# Tuning a minibinder against a CYTH domain protein

A lone phenylalanine is the only aromatic residue at an otherwise largely polar site on our target, a CYTH domain-containing protein from Alphaproteobacteria. A 68-residue minibinder meets this site with its second and third helices. All structures here are computed, and their consequences for binding are estimates that no experiment has tested.

Target sequence: MAKEIERKFLLSTDTWRELATHKVEIRDGLLAFRDGRKIRVRFCDDKATLSVKGPKKGLTRDEFEYEIPASDGLALLEEHCDGAILKKTRYFIPHGGYVWTVDEFQGVHTGLVLAEIELPSEDAEFEKPTWLGREVSGKSQYRQSSLFKKHRQATK

Starting binder: GLREFYGQFSKAELRELLSAANDAVERVLEREIIDGPKASPEENQAMDARMQSLEAQEDVIVDLIEAR

Each round makes substitutions in the parent sequence, meaning the best binder so far.

## E to N at position 55, E to Y at position 58

On binder helix 3, E55 grazes target Q141, while E58 rests against target S140 and hydrogen-bonds to it, backbone included. Do asparagine and tyrosine here improve recognition?

No, predicted recognition worsens, and the parent sequence stays. No reliable pose emerges, so contacts cannot tell us which substitution is responsible.

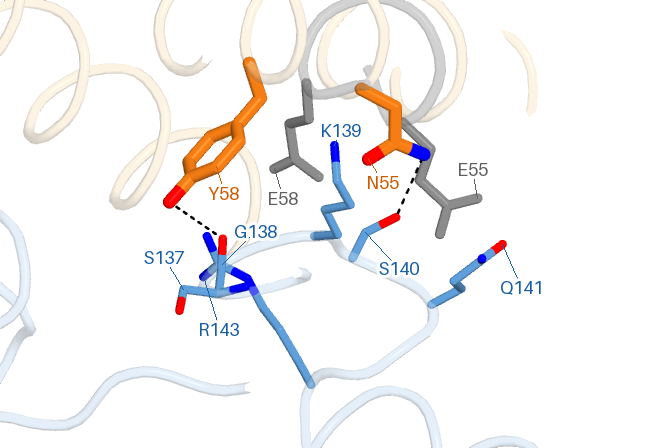
E to N at position 55 and E to Y at position 58, with old side chains gray, new ones orange, and target residues including S140 and Q141 blue. Here and below, any dashes link polar atoms that lie close in one sampled model; the description keeps to bonds found in a majority of the models.

## I to F at position 33

Binder I33, on helix 2, lies against target F33 and makes a backbone hydrogen bond to target R152. True or false: the phenylalanine variant binds about as well as the parent sequence?

False; it is predicted to bind far better and becomes the parent sequence. The ring keeps both contacts and adds target L30 and A32, probably filling this hydrophobic patch more completely. Elsewhere, binder E30 gains a hydrogen bond to the target's G36 backbone, and binder D48 a salt bridge with target K149.

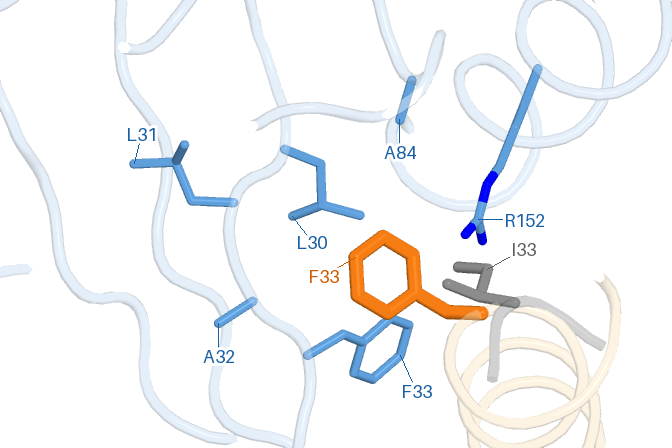
I to F at position 33, beside target L30, A32, F33 and R152.

## N to Q at position 22

Binder N22, on helix 2, hydrogen-bonds to the backbone of target G138. Which way does glutamine shift affinity?

Downward, in the prediction, so asparagine stays. Glutamine makes the same bond, leaving the drop unexplained, though its extra length may fit less comfortably.

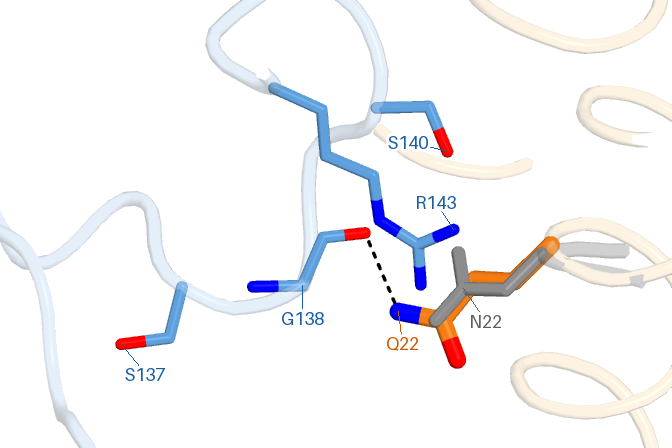
N to Q at position 22, near target G138, S140 and R143.

## F to D at position 33, D to S at position 59

Binder F33 covers the hydrophobic patch, and D59 on helix 3 hydrogen-bonds to target Q141. In your view, do aspartate and serine make the binder stick better?

No, modelled binding is far worse, and both are discarded. Aspartate forms a salt bridge with target R152 but gives up the ring's packing, while serine merely brushes target K139. Uncovering the patch is a plausible cost, although the two effects cannot be separated.

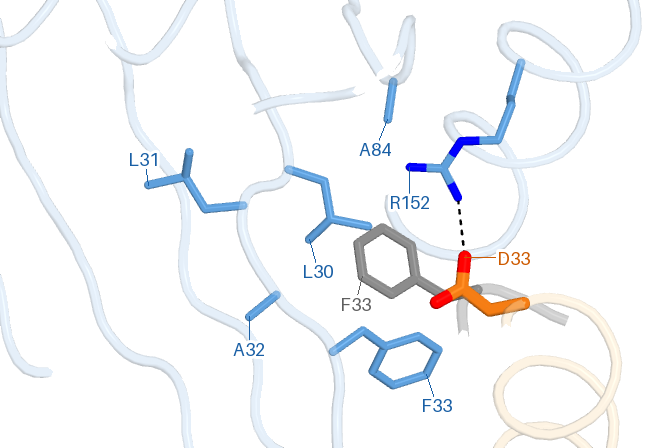
F to D at position 33, with target L30, A32, F33 and R152.

## E to Q at position 58, D to Y at position 59

These neighboring binder acids hydrogen-bond to target S140 and Q141, respectively. Does replacing them with glutamine and tyrosine strengthen or weaken the complex?

It greatly weakens the predicted complex, so both acids remain. With no trustworthy pose, disrupted bonding to that target loop is only a guess.

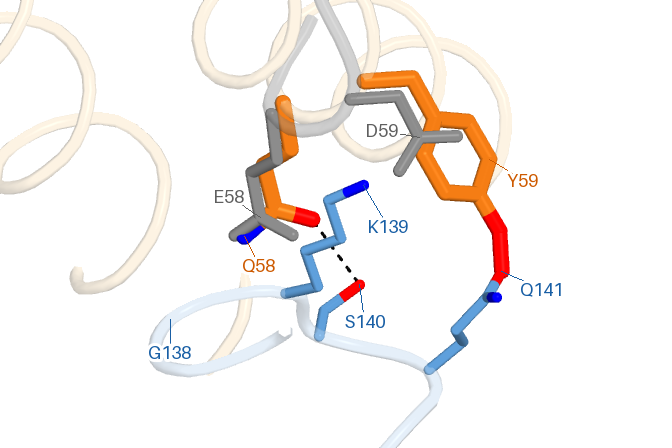
E to Q at position 58 and D to Y at position 59, by target K139, S140 and Q141.

## E to F at position 55

Binder E55 makes only glancing contact with target Q141. Is binding up, down or flat with phenylalanine?

Up, by the computed ranking, and F55 joins the parent sequence. Its ring settles against target S140 and Q141, apparently using surface that glutamate leaves uncovered. Even polar residues can offer a ring somewhere to pack.

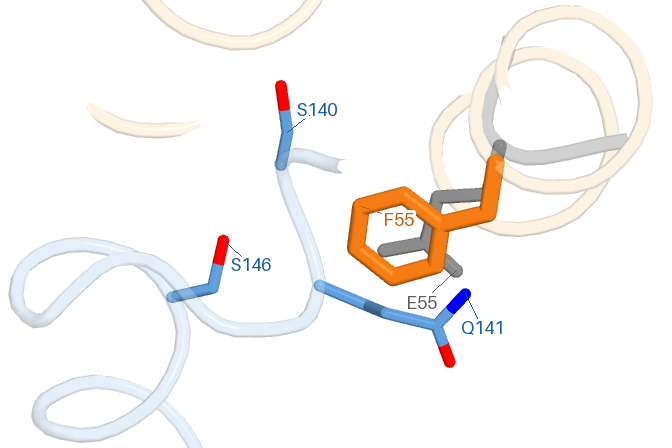
E to F at position 55, with target S140, Q141 and S146.

## L to V at position 18, E to S at position 58

Binder L18, on helix 2, leans on target G138, while binder E58 holds target S140. Do the shorter valine and serine improve recognition?

No, predicted recognition falls sharply, and neither is kept. Valine scarcely reaches G138, serine retains only the bond to the S140 backbone, and binder D59 loses its bond to target Q141. One or both replacements may be too short.

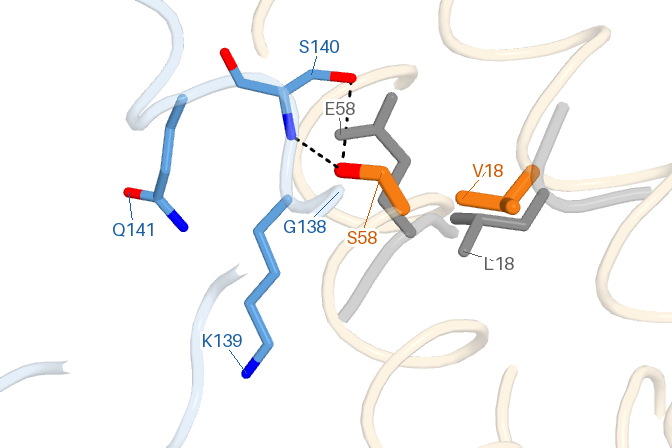
L to V at position 18 and E to S at position 58, near target G138 and S140.

## N to Q at position 44

Binder N44, on helix 3, has no lasting target contact. Is it true that a glutamine variant binds about as well as the parent sequence?

True, the two are predicted to be about equal, and N44 stays. Glutamine skims target K149, Q153 and K156, presumably too lightly to matter.

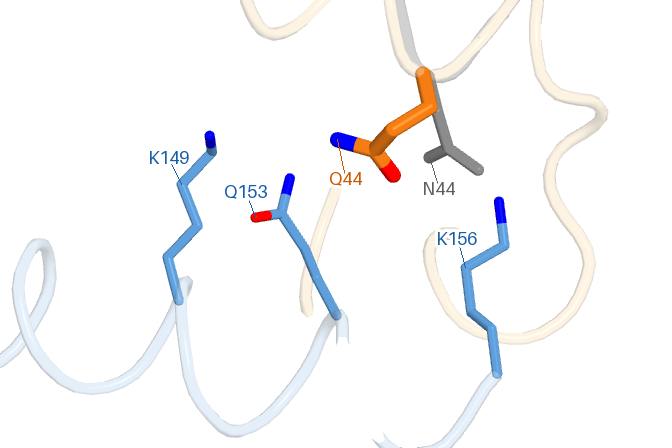
N to Q at position 44, near target K149, Q153 and K156.

## E to S at position 58

Binder E58, with its packing and hydrogen bonds at target S140, now changes alone. In which direction does serine move affinity?

Steeply downward, according to the prediction, so glutamate stays. Serine keeps only the bond to the S140 backbone. Binder F55 gains contact with target S146, but binder L18 leaves target G138. This substitution is enough for a large loss, suggesting that glutamate's reach helps seat the binder on the loop.

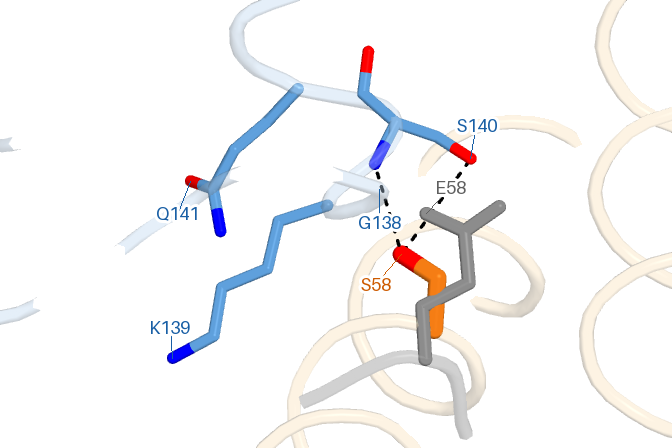
E to S at position 58, beside target G138 through Q141.

## L to Y at position 18, E to Q at position 30

Binder L18 touches target G138. Binder E30, also on helix 2, lies against target F33 and R34 and bonds to the backbones of target D35 and G36, despite D35's like charge. Would you expect tyrosine and glutamine to stick better?

No, computed binding is worse, and the parent sequence stands. Tyrosine adds a hydrogen bond to the G138 backbone; glutamine removes the repulsion but loses the G36 bond. Despite some new packing, binder N22, E26 and D59 also lose hydrogen bonds, which may outweigh the gains.

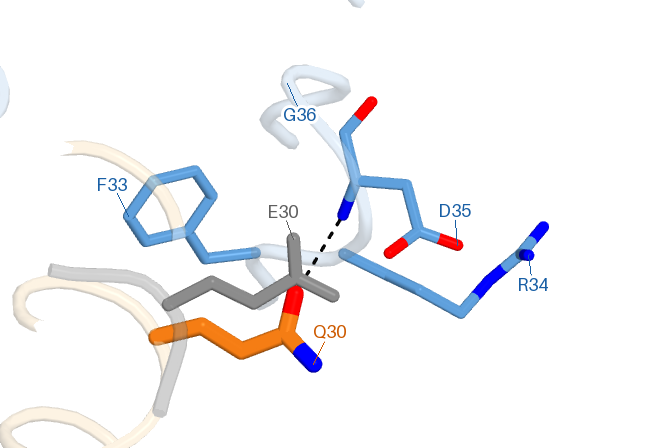
E to Q at position 30, alongside target F33 through G36.

## N to Y at position 22, E to F at position 26

Binder N22 hydrogen-bonds to target G138 and S140. One helical turn away, E26 forms salt bridges with target K38 and R143 and bonds to target S145. Do two aromatic rings strengthen or weaken the complex?

They are predicted to weaken it severely and are dropped. No dependable pose results, but bulky, uncharged rings seem ill suited to this polar network.

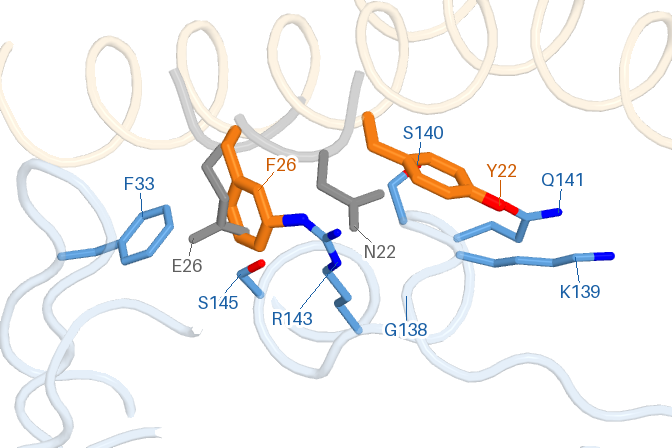
N to Y at position 22 and E to F at position 26, near target G138, S140, R143 and S145.

## E to M at position 58

Binder E58 both packs against and hydrogen-bonds to target S140. With the similarly long methionine, does binding go up, go down or stay flat?

Far down, as modelled, and E58 stays. There is no convincing pose to inspect. Taken with serine's result, this suggests the position needs polar chemistry as well as length.

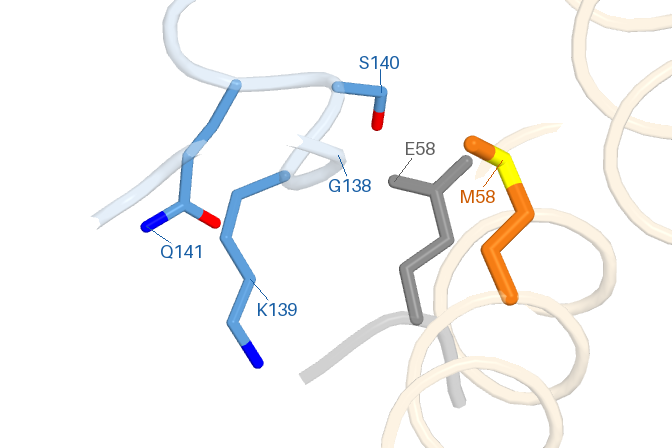
E to M at position 58, by target K139, S140 and Q141.

## P to K at position 37

Binder P37, on helix 2, rests against target R152. Does lysine confer improved recognition?

No; predicted recognition is essentially unaffected, and proline remains. Lysine forms a salt bridge with target D82 but sits near the positive R152, which also loses its packing with binder F33. Gain and cost may cancel.

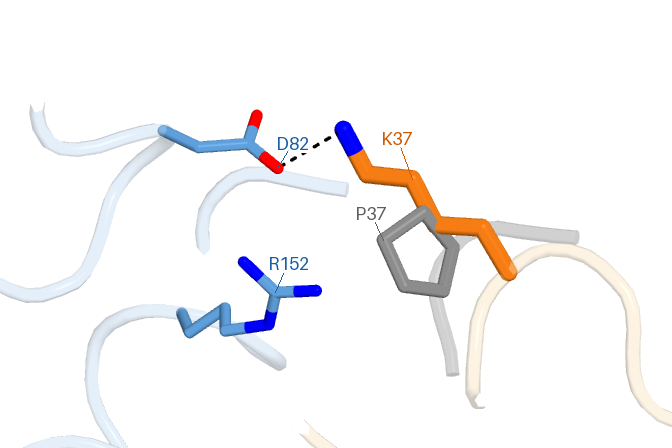
P to K at position 37, with target D82 and R152.

## D to Y at position 48

Binder D48, on helix 3, forms a salt bridge with target K149 and a hydrogen bond with target Q153. True or false: tyrosine leaves binding about the same?

True, in the prediction, so D48 stays. Tyrosine and binder E32, M51 and F55 pick up target H151, while binder L29 loses target K149 and binder F33 loses target R152. It looks like an even trade.

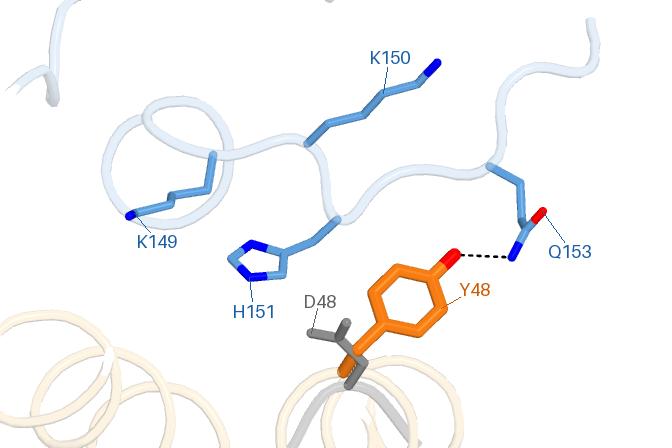
D to Y at position 48, near target K149, H151 and Q153.

## G to S at position 1, M to I at position 51

Binder G1 has no steady partner on the target, while M51 on helix 3 lies against target K149. Which way do serine and isoleucine shift affinity?

Upward; predicted affinity rises, and both enter the parent sequence. Serine makes no steady contact either, and isoleucine still meets K149, so the contacts neither explain the gain nor assign credit.

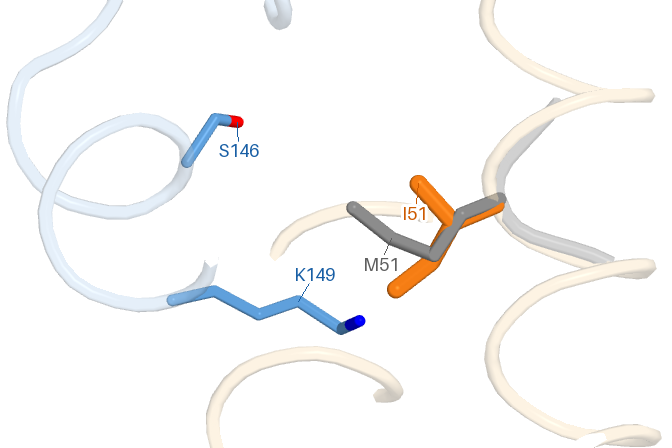
M to I at position 51, beside target S146 and K149.

## D to N at position 63

Binder D63, on helix 3, forms salt bridges with target R134 and K139. Do you think neutral asparagine sticks better?

No, expected binding stays roughly level, and D63 remains. Asparagine hardly reaches either partner, and binder D59 loses its bond to target Q141. Perhaps these bridges contribute little because water competes for their charges.

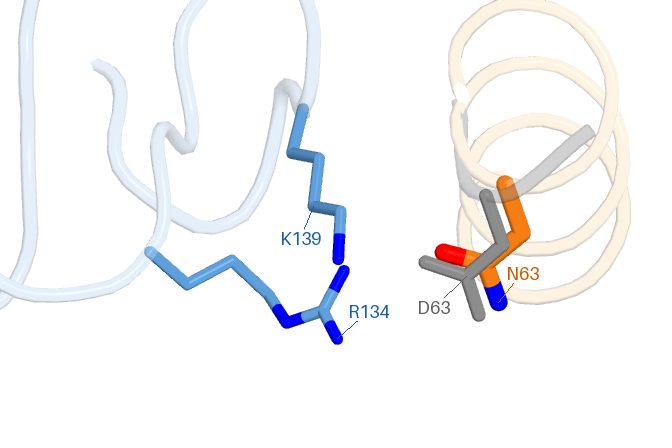
D to N at position 63, with target R134 and K139.

## F to Y at position 33, E to Y at position 66

Binder F33 nestles among target L30, A32, F33 and R152, while E66 on helix 3 forms a salt bridge with target R134. Do two tyrosines strengthen or weaken the complex?

They strengthen the modelled complex, and both are kept. Binder Y33 retains the packing and hydrogen-bonds to the target's L31 backbone, though the backbone bond to R152 goes. Binder Y66 trades the bridge for packing against target R7, E135 and S137. Other contacts shift too: binder D23 gains a salt bridge with target K56, and binder E26 loses its bridge with target R143. Either tyrosine could account for the gain.

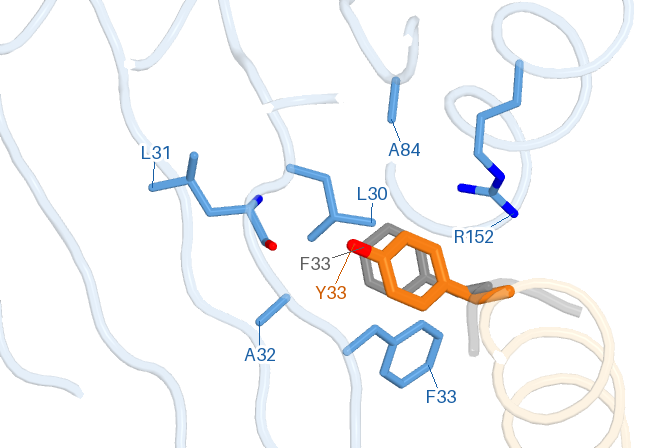
F to Y at position 33, among target L30, L31, A32, F33 and R152.

## What this target wants from a binder

The best design, predicted to bind far better than the start, carries S1, Y33, I51, F55 and Y66: SLREFYGQFSKAELRELLSAANDAVERVLEREYIDGPKASPEENQAMDARIQSLFAQEDVIVDLIYAR

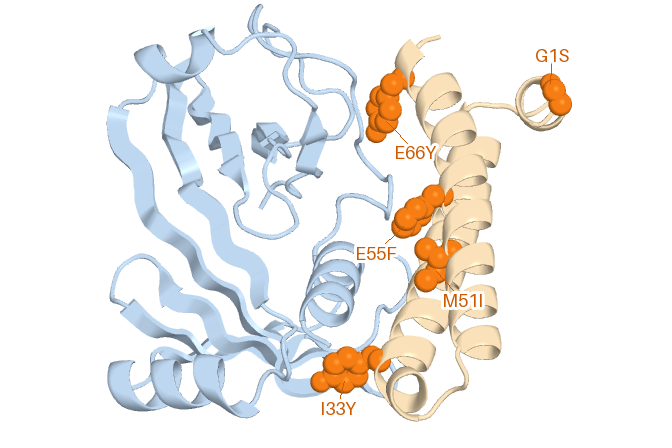
The final complex, with the target pale blue, the binder pale orange, and side chains that differ from the start as orange spheres.

The predictions favor an aromatic ring at binder position 33, against target L30, A32 and F33, and glutamate at binder position 58, bonded to target S140. They also favor phenylalanine at position 55 and asparagine over glutamine at 22. Binder L18, E26, E30 and D59 look worth keeping, though each is tested only in combination. Likewise, S1 with I51, and Y33 with Y66, are favored only as pairs.

The predictions argue against a short or nonpolar side chain at binder position 58, against paired rings at 22 and 26, and probably against aspartate at 33. Positions 37, 44, 48 and 63 tolerate the substitutions tried without predicted benefit, a reminder that gaining or losing a salt bridge need not change how a design fares.